Designing a nanobody against a DUF1018 domain-containing protein

The target is a DUF1018 domain-containing protein from Epsilonproteobacteria, possibly just one domain of it. Its site spans two helical stretches and the C-terminal tail, mixing lysines with hydrophobic side chains.

Target sequence: MKKNNQALDKYSILIKQILALYYSGCYINNKELQKLAKNIGIETDLTDRETMFKKILTVAIKEQKEVKFFKEISKLLKQRFDEYAKLANDYPNSNQIIKEWMHKLKSTDLLIKQRVAQSLKGRYE

Starting nanobody: EVQLVESGGGLVQPGGSLRLSCTTSTSLSDILLMGWYRQAPGKQRELVASIDILGNPKYADSMKGRFTISRDNARNTVFLEMNNLTTEDTAVYYCNAFLWGPDGDIAAYWGQGTQVTVSS

Numbering is sequential along each chain, rather than by an antibody scheme. All structures and outcomes here are computed, with no affinity ever measured. Each variant is built on the best design so far and compared with it.

What happens with L32A and L33I in CDR1, plus N56S in CDR2? The modelled interaction gets much weaker, and the binder cannot be placed reliably. Its Leu32 originally rests against target Lys113 and its Leu33 against Ala117, while Asn56 only grazes Gln114. Shortening one leucine and reshaping the other may spoil the fit, though no swap is tested alone.

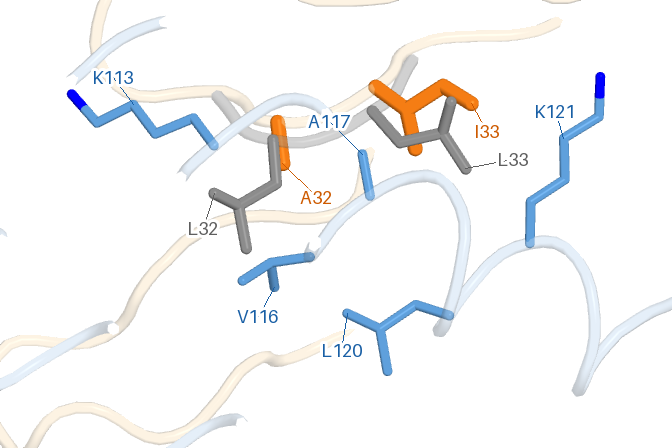
L32A and L33I near target Lys113, Ala117 and Leu120, with old side chains gray, new ones orange and target residues blue. Dashes in these pictures mark polar contacts in a single prediction; the discussion ignores those that don't recur across predictions.

How about L54A in CDR2 with F98W in CDR3? The modelled interaction weakens, again without a dependable pose. Binder Leu54 starts against target Leu110 and Gln114, and Phe98 against Leu120 and Tyr124. Alanine offers less hydrophobic surface and tryptophan needs more room, so either could be responsible.

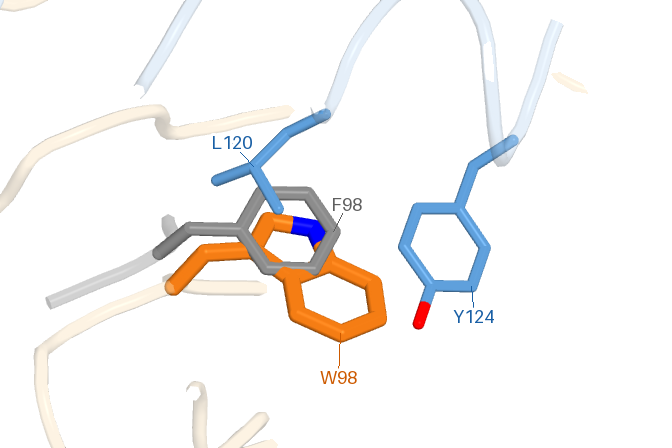
F98W beside target Leu120 and Tyr124.

What do P102D and I106W do in CDR3? The modelled interaction stays about the same, so neither is kept. Binder position 102 merely brushes target Lys71 as either residue. Trp106 retains isoleucine's contact with target Leu120 but loses Val67. Binder Gly104 gains a backbone hydrogen bond to target Lys71, so gains and losses may cancel.

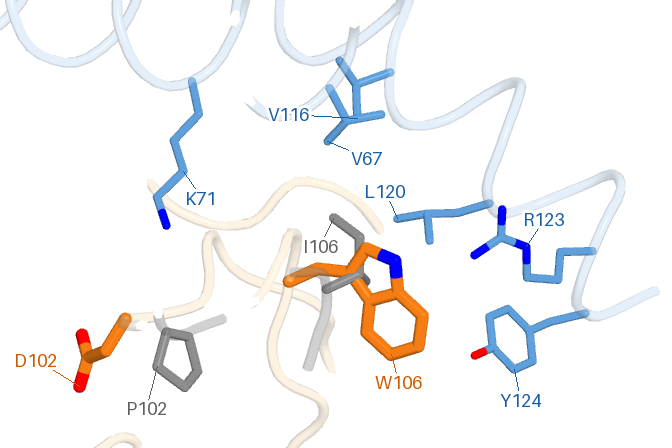
I106W and P102D with target Val67, Lys71 and Leu120.

And S50R alone, in CDR2? The modelled interaction gets stronger, and this becomes the best design so far. Binder Ser50 has no lasting contact, whereas arginine reaches the target's tail, hydrogen bonding to the Tyr124 backbone and lying against Glu125. Its length and positive charge plausibly suit that acidic end. Binder Trp100 also gains contacts with target Ser74, Lys113 and the Val67 backbone.

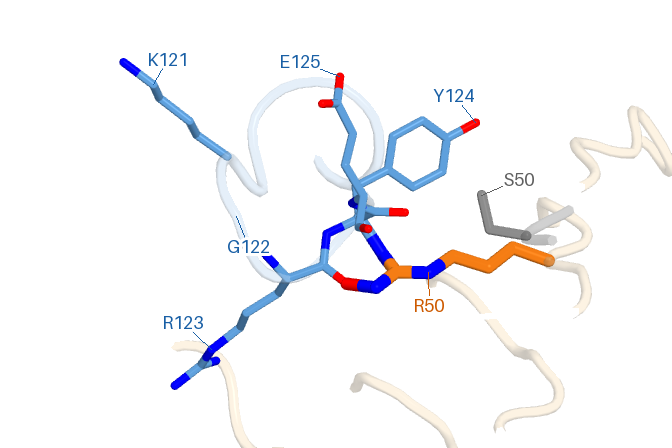
S50R beside target Lys121, Tyr124 and Glu125.

Where do I53V and K58D, both in CDR2, lead? To a stronger modelled interaction, and both carry forward. Binder Val53 keeps isoleucine's contacts with target Leu110 and Lys113 but lets go of Gln114. Asp58 gives up lysine's salt bridge to target Glu125 and only skims Lys121, while binder Asp30 gains a bridge to target Lys78. Removing a positive charge near Lys121 may help, but the swaps share the credit.

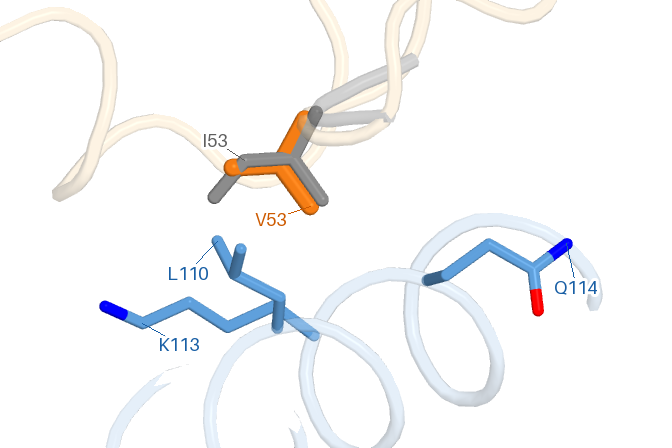
I53V with target Leu110, Lys113 and Gln114.

What follows from D30S in CDR1 and I106S in CDR3? The modelled interaction gets weaker. Binder Ser30 loses the salt bridge to target Lys78, and Ser106 touches Leu120 but no longer Val67. Binder Asp105 also trades its bridge with target Lys68 for one with Arg123. The lost charge and the lost hydrophobic cover are both plausible costs.

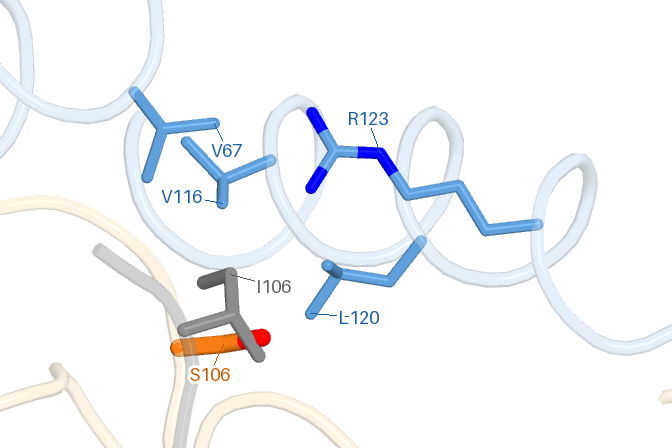
I106S near target Val67, Leu120 and Arg123.

How does the design respond to S29E in CDR1 and L99M in CDR3? Its modelled interaction strengthens, and both swaps stay. Binder Glu29 preserves serine's backbone hydrogen bond to target Lys113, adding a salt bridge to Lys106 and contact with Leu110. Position 99 makes no steady target contact before or after. Glutamate's reach and charge are the likelier explanation, although methionine could act indirectly.

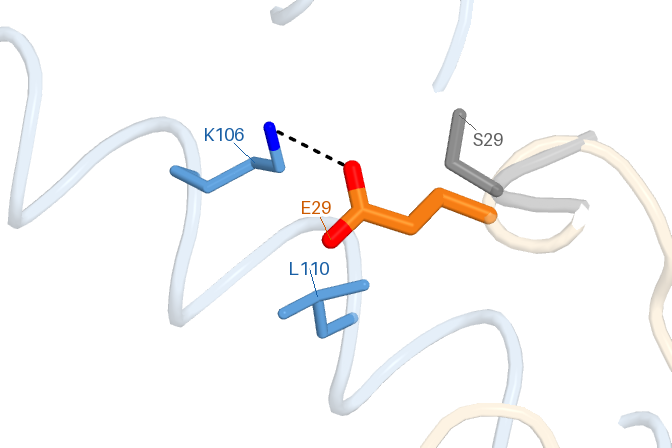
S29E beside target Lys106 and Leu110.

What if L33Y, N56V and F98H come together, one in each CDR? The modelled interaction is weaker. Binder Tyr33 keeps leucine's contact with target Ala117 and exchanges Lys121 for Leu120. His98 loses phenylalanine's hold on target Leu120 and Tyr124, and position 56 still only grazes Gln114. Elsewhere, binder Asp58 gains a salt bridge to target Lys121, but Asp105 loses its bridge to Lys68, and Leu32 leaves Val116.

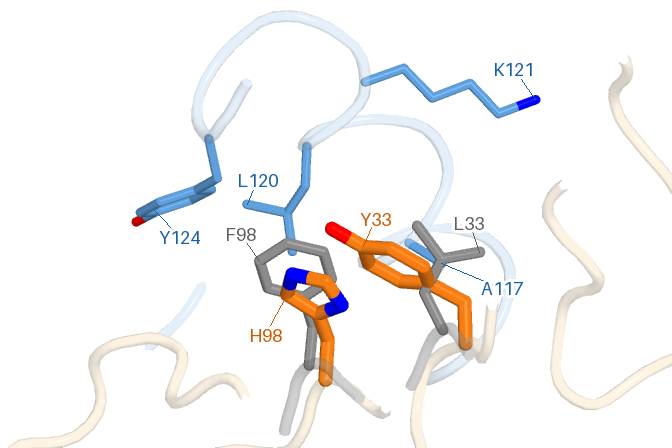
L33Y and F98H with target Ala117, Leu120, Lys121 and Tyr124.

Suppose L33Y and F98H come instead with D103Y, in CDR3? The modelled interaction gets stronger, and all three join the best design so far. Binder Tyr33 again covers target Ala117 and Leu120, while His98 just brushes Tyr124. Asp58 again bridges to target Lys121, this time with the Asp105 and Leu32 contacts intact. Binder Trp100 trades its contacts with target Val67 for a hydrogen bond to Ser74, and Gly104 bonds to Lys71.

The reversal therefore involves keeping binder Asn56, gaining Tyr103, or both. Asp103 only skims target Lys68 and Tyr103 has no steady contact, so direct contacts at these positions do not explain it.

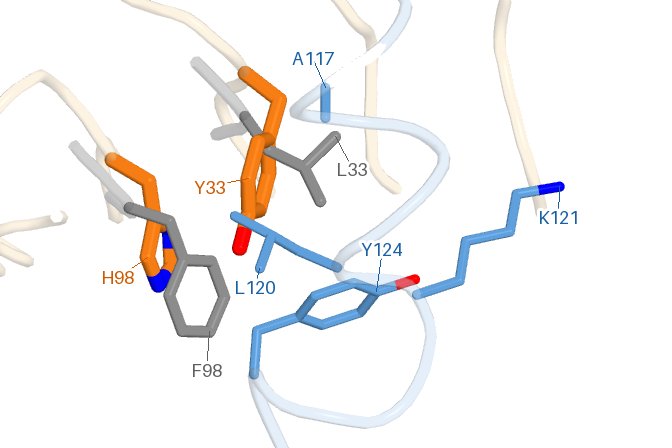
L33Y and F98H, in the variant carrying D103Y, with target Ala117, Leu120, Lys121 and Tyr124.

What comes of L32E, R50V and D105E, spread across the CDRs? A much weaker modelled interaction, with no trustworthy pose. In the best design so far, binder Leu32 lies against target Lys113 and Val116, Arg50 against Lys121, and Asp105 against Val67 while bridging to Lys68. Putting a charge beside Val116, shortening the arginine or lengthening the aspartate could each disturb the fit.

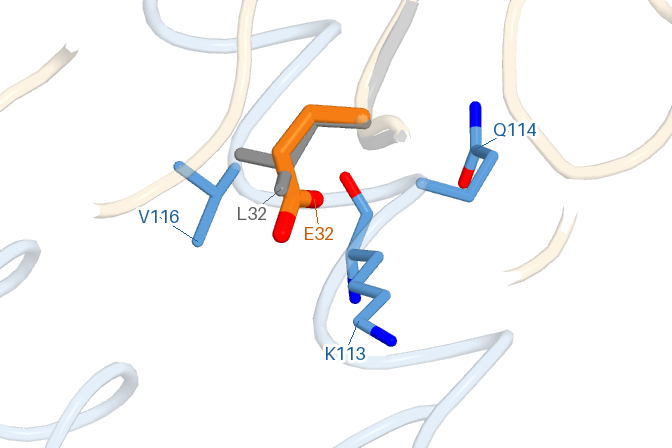
L32E, laid onto the earlier design's pose, near target Lys113, Gln114 and Val116.

How do D52M and V53I in CDR2 fare with D105K in CDR3? The modelled interaction weakens sharply, leaving the placement uncertain. Binder Asp52 hydrogen bonds to target Gln114, a role methionine fills poorly, and Val53 now nestles against Leu110, Lys113 and Gln114. Lysine at 105 would face target Lys68 with a like charge. Any of the three may contribute.

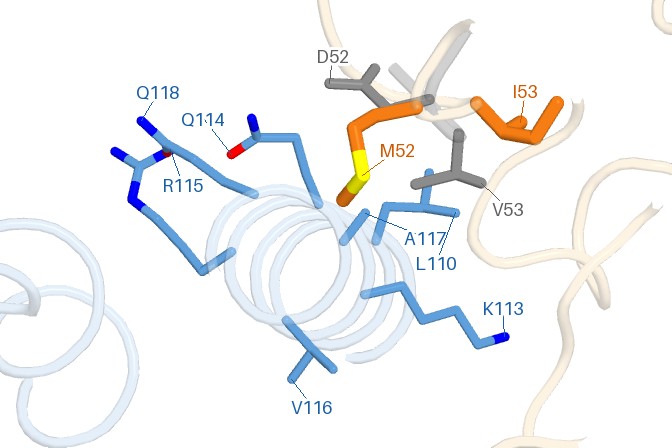
D52M and V53I, laid onto the earlier design's pose, near target Leu110, Lys113 and Gln114.

What does G101S do by itself in CDR3? It makes the modelled interaction weaker. The backbone hydrogen bond to target Lys71 survives, but neighbouring binder Trp100 loses its bond to Ser74 and its contact with Ile112, while regaining Val67. Glycine permits backbone shapes that other residues resist, and may be needed to seat the tryptophan.

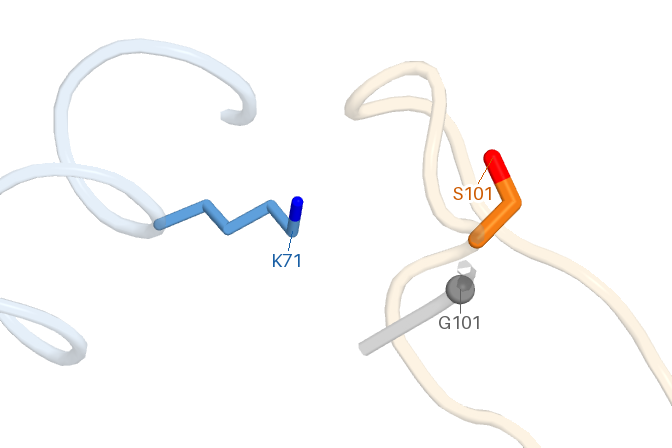
G101S beside target Lys71.

And G101V, at the same position? The modelled interaction gets much weaker. Again the bond to target Lys71 persists while binder Trp100 loses the Ser74 bond and Ile112 contact, and Asp105 also leaves target Val67. A greater cost for branched valine than for serine suggests that this turn has little tolerance for a side chain.

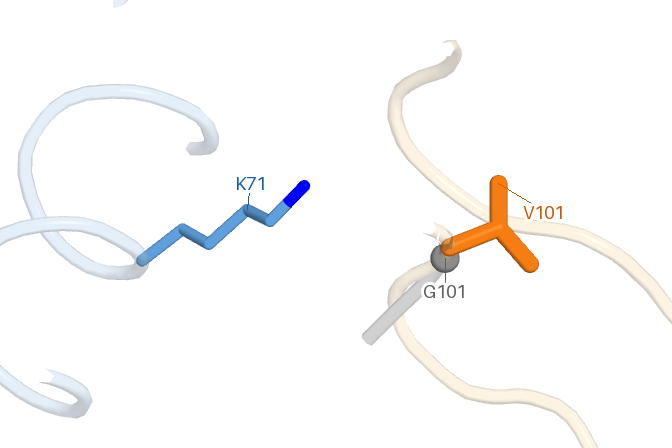
G101V beside target Lys71.

What about L54P in CDR2 with G101L and G104R in CDR3? The modelled interaction is far weaker, and no convincing pose emerges. Both binder glycines originally hydrogen bond to target Lys71 through their backbones, and Leu54 covers Leu110 and Gln114. Leucine at 101 fits the pattern of the single swaps, but a rigid proline, or an arginine near Lys71, could also hurt.

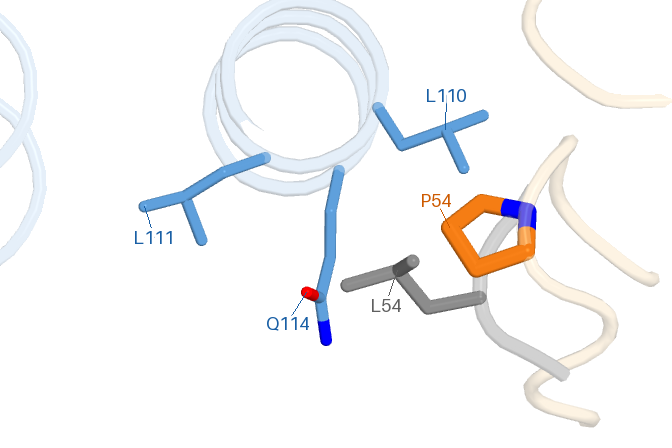
L54P near target Leu110, Leu111 and Gln114.

What is the effect of R50E and V53Y in CDR2? The modelled interaction gets much weaker, with the pose in doubt. Glutamate reverses the charge of binder Arg50, which rests against target Lys121, and might repel nearby Glu125. Tyrosine may be too bulky for valine's place among target Leu110, Lys113 and Gln114.

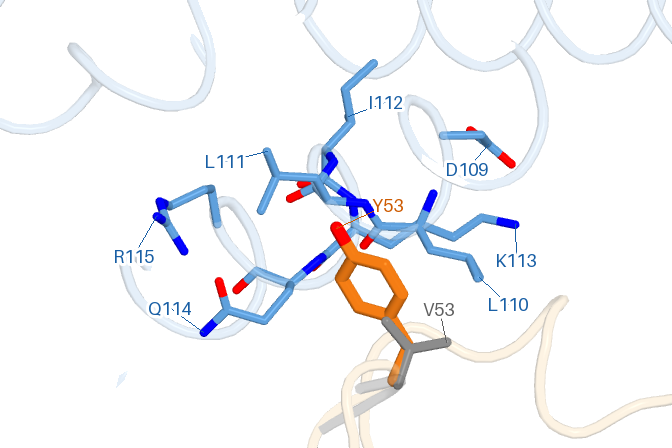
V53Y, laid onto the earlier design's pose, near target Leu110, Lys113 and Gln114.

How does V53I do alongside D30L in CDR1? The modelled interaction again weakens greatly, without a reliable placement. Binder Asp30 only brushes target Lys113 at this stage, though its charge may suit the surrounding lysines. Isoleucine might crowd Val53's niche at target Leu110, Lys113 and Gln114, yet earlier designs accommodate it. The contacts do not explain so large a drop.

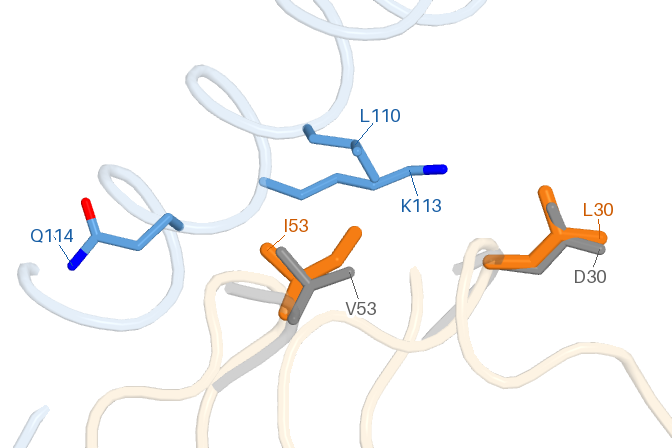
V53I and D30L, laid onto the earlier design's pose, near target Leu110, Lys113 and Gln114.

The best design overall carries S29E, L33Y, S50R, I53V, K58D, F98H, L99M and D103Y. Its modelled interaction is much stronger than the starting nanobody's, and its interface is predicted with confidence.

Final nanobody: EVQLVESGGGLVQPGGSLRLSCTTSTSLEDILYMGWYRQAPGKQRELVARIDVLGNPDYADSMKGRFTISRDNARNTVFLEMNNLTTEDTAVYYCNAHMWGPYGDIAAYWGQGTQVTVSS

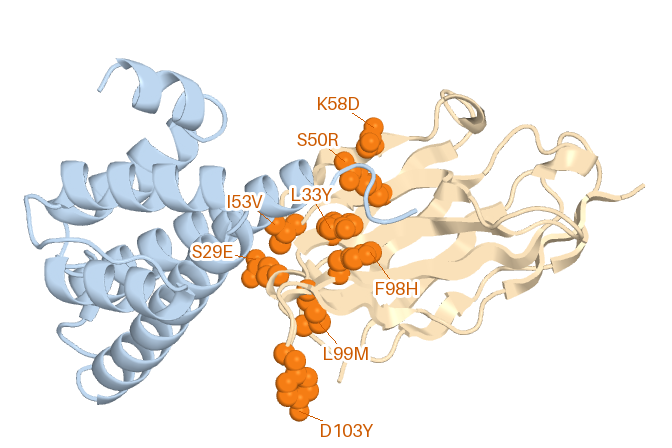
The whole final complex, with the target pale blue, the binder pale orange and side chains that differ from the start as orange spheres.

What, then, does this target want? The predictions favor hydrophobic cover along its helices. Binder Trp100 lies among target Phe70, Lys71, Ser74, Ile112, Lys113 and Val116. Leu32 and Tyr33 cover target Val116, Ala117 and Leu120, compact Val53 and Leu54 meet Leu110, and Ile106 spans Val67 and Leu120. Around these, the predictions favor acidic binder residues at 29, 58 and 105, facing target Lys106, Lys121 and Lys68, with Asp52 hydrogen bonding to Gln114.

Single swaps give the clearest guidance: the predictions favor arginine over serine at binder position 50, near the target's tail, and glycine at 101. Combined swaps suggest, less firmly, keeping Gly104 and avoiding smaller hydrophobic side chains at 32 and 54, bulk at 53, lost acidity at 30 or 52, and positive charges aimed at the target's lysines.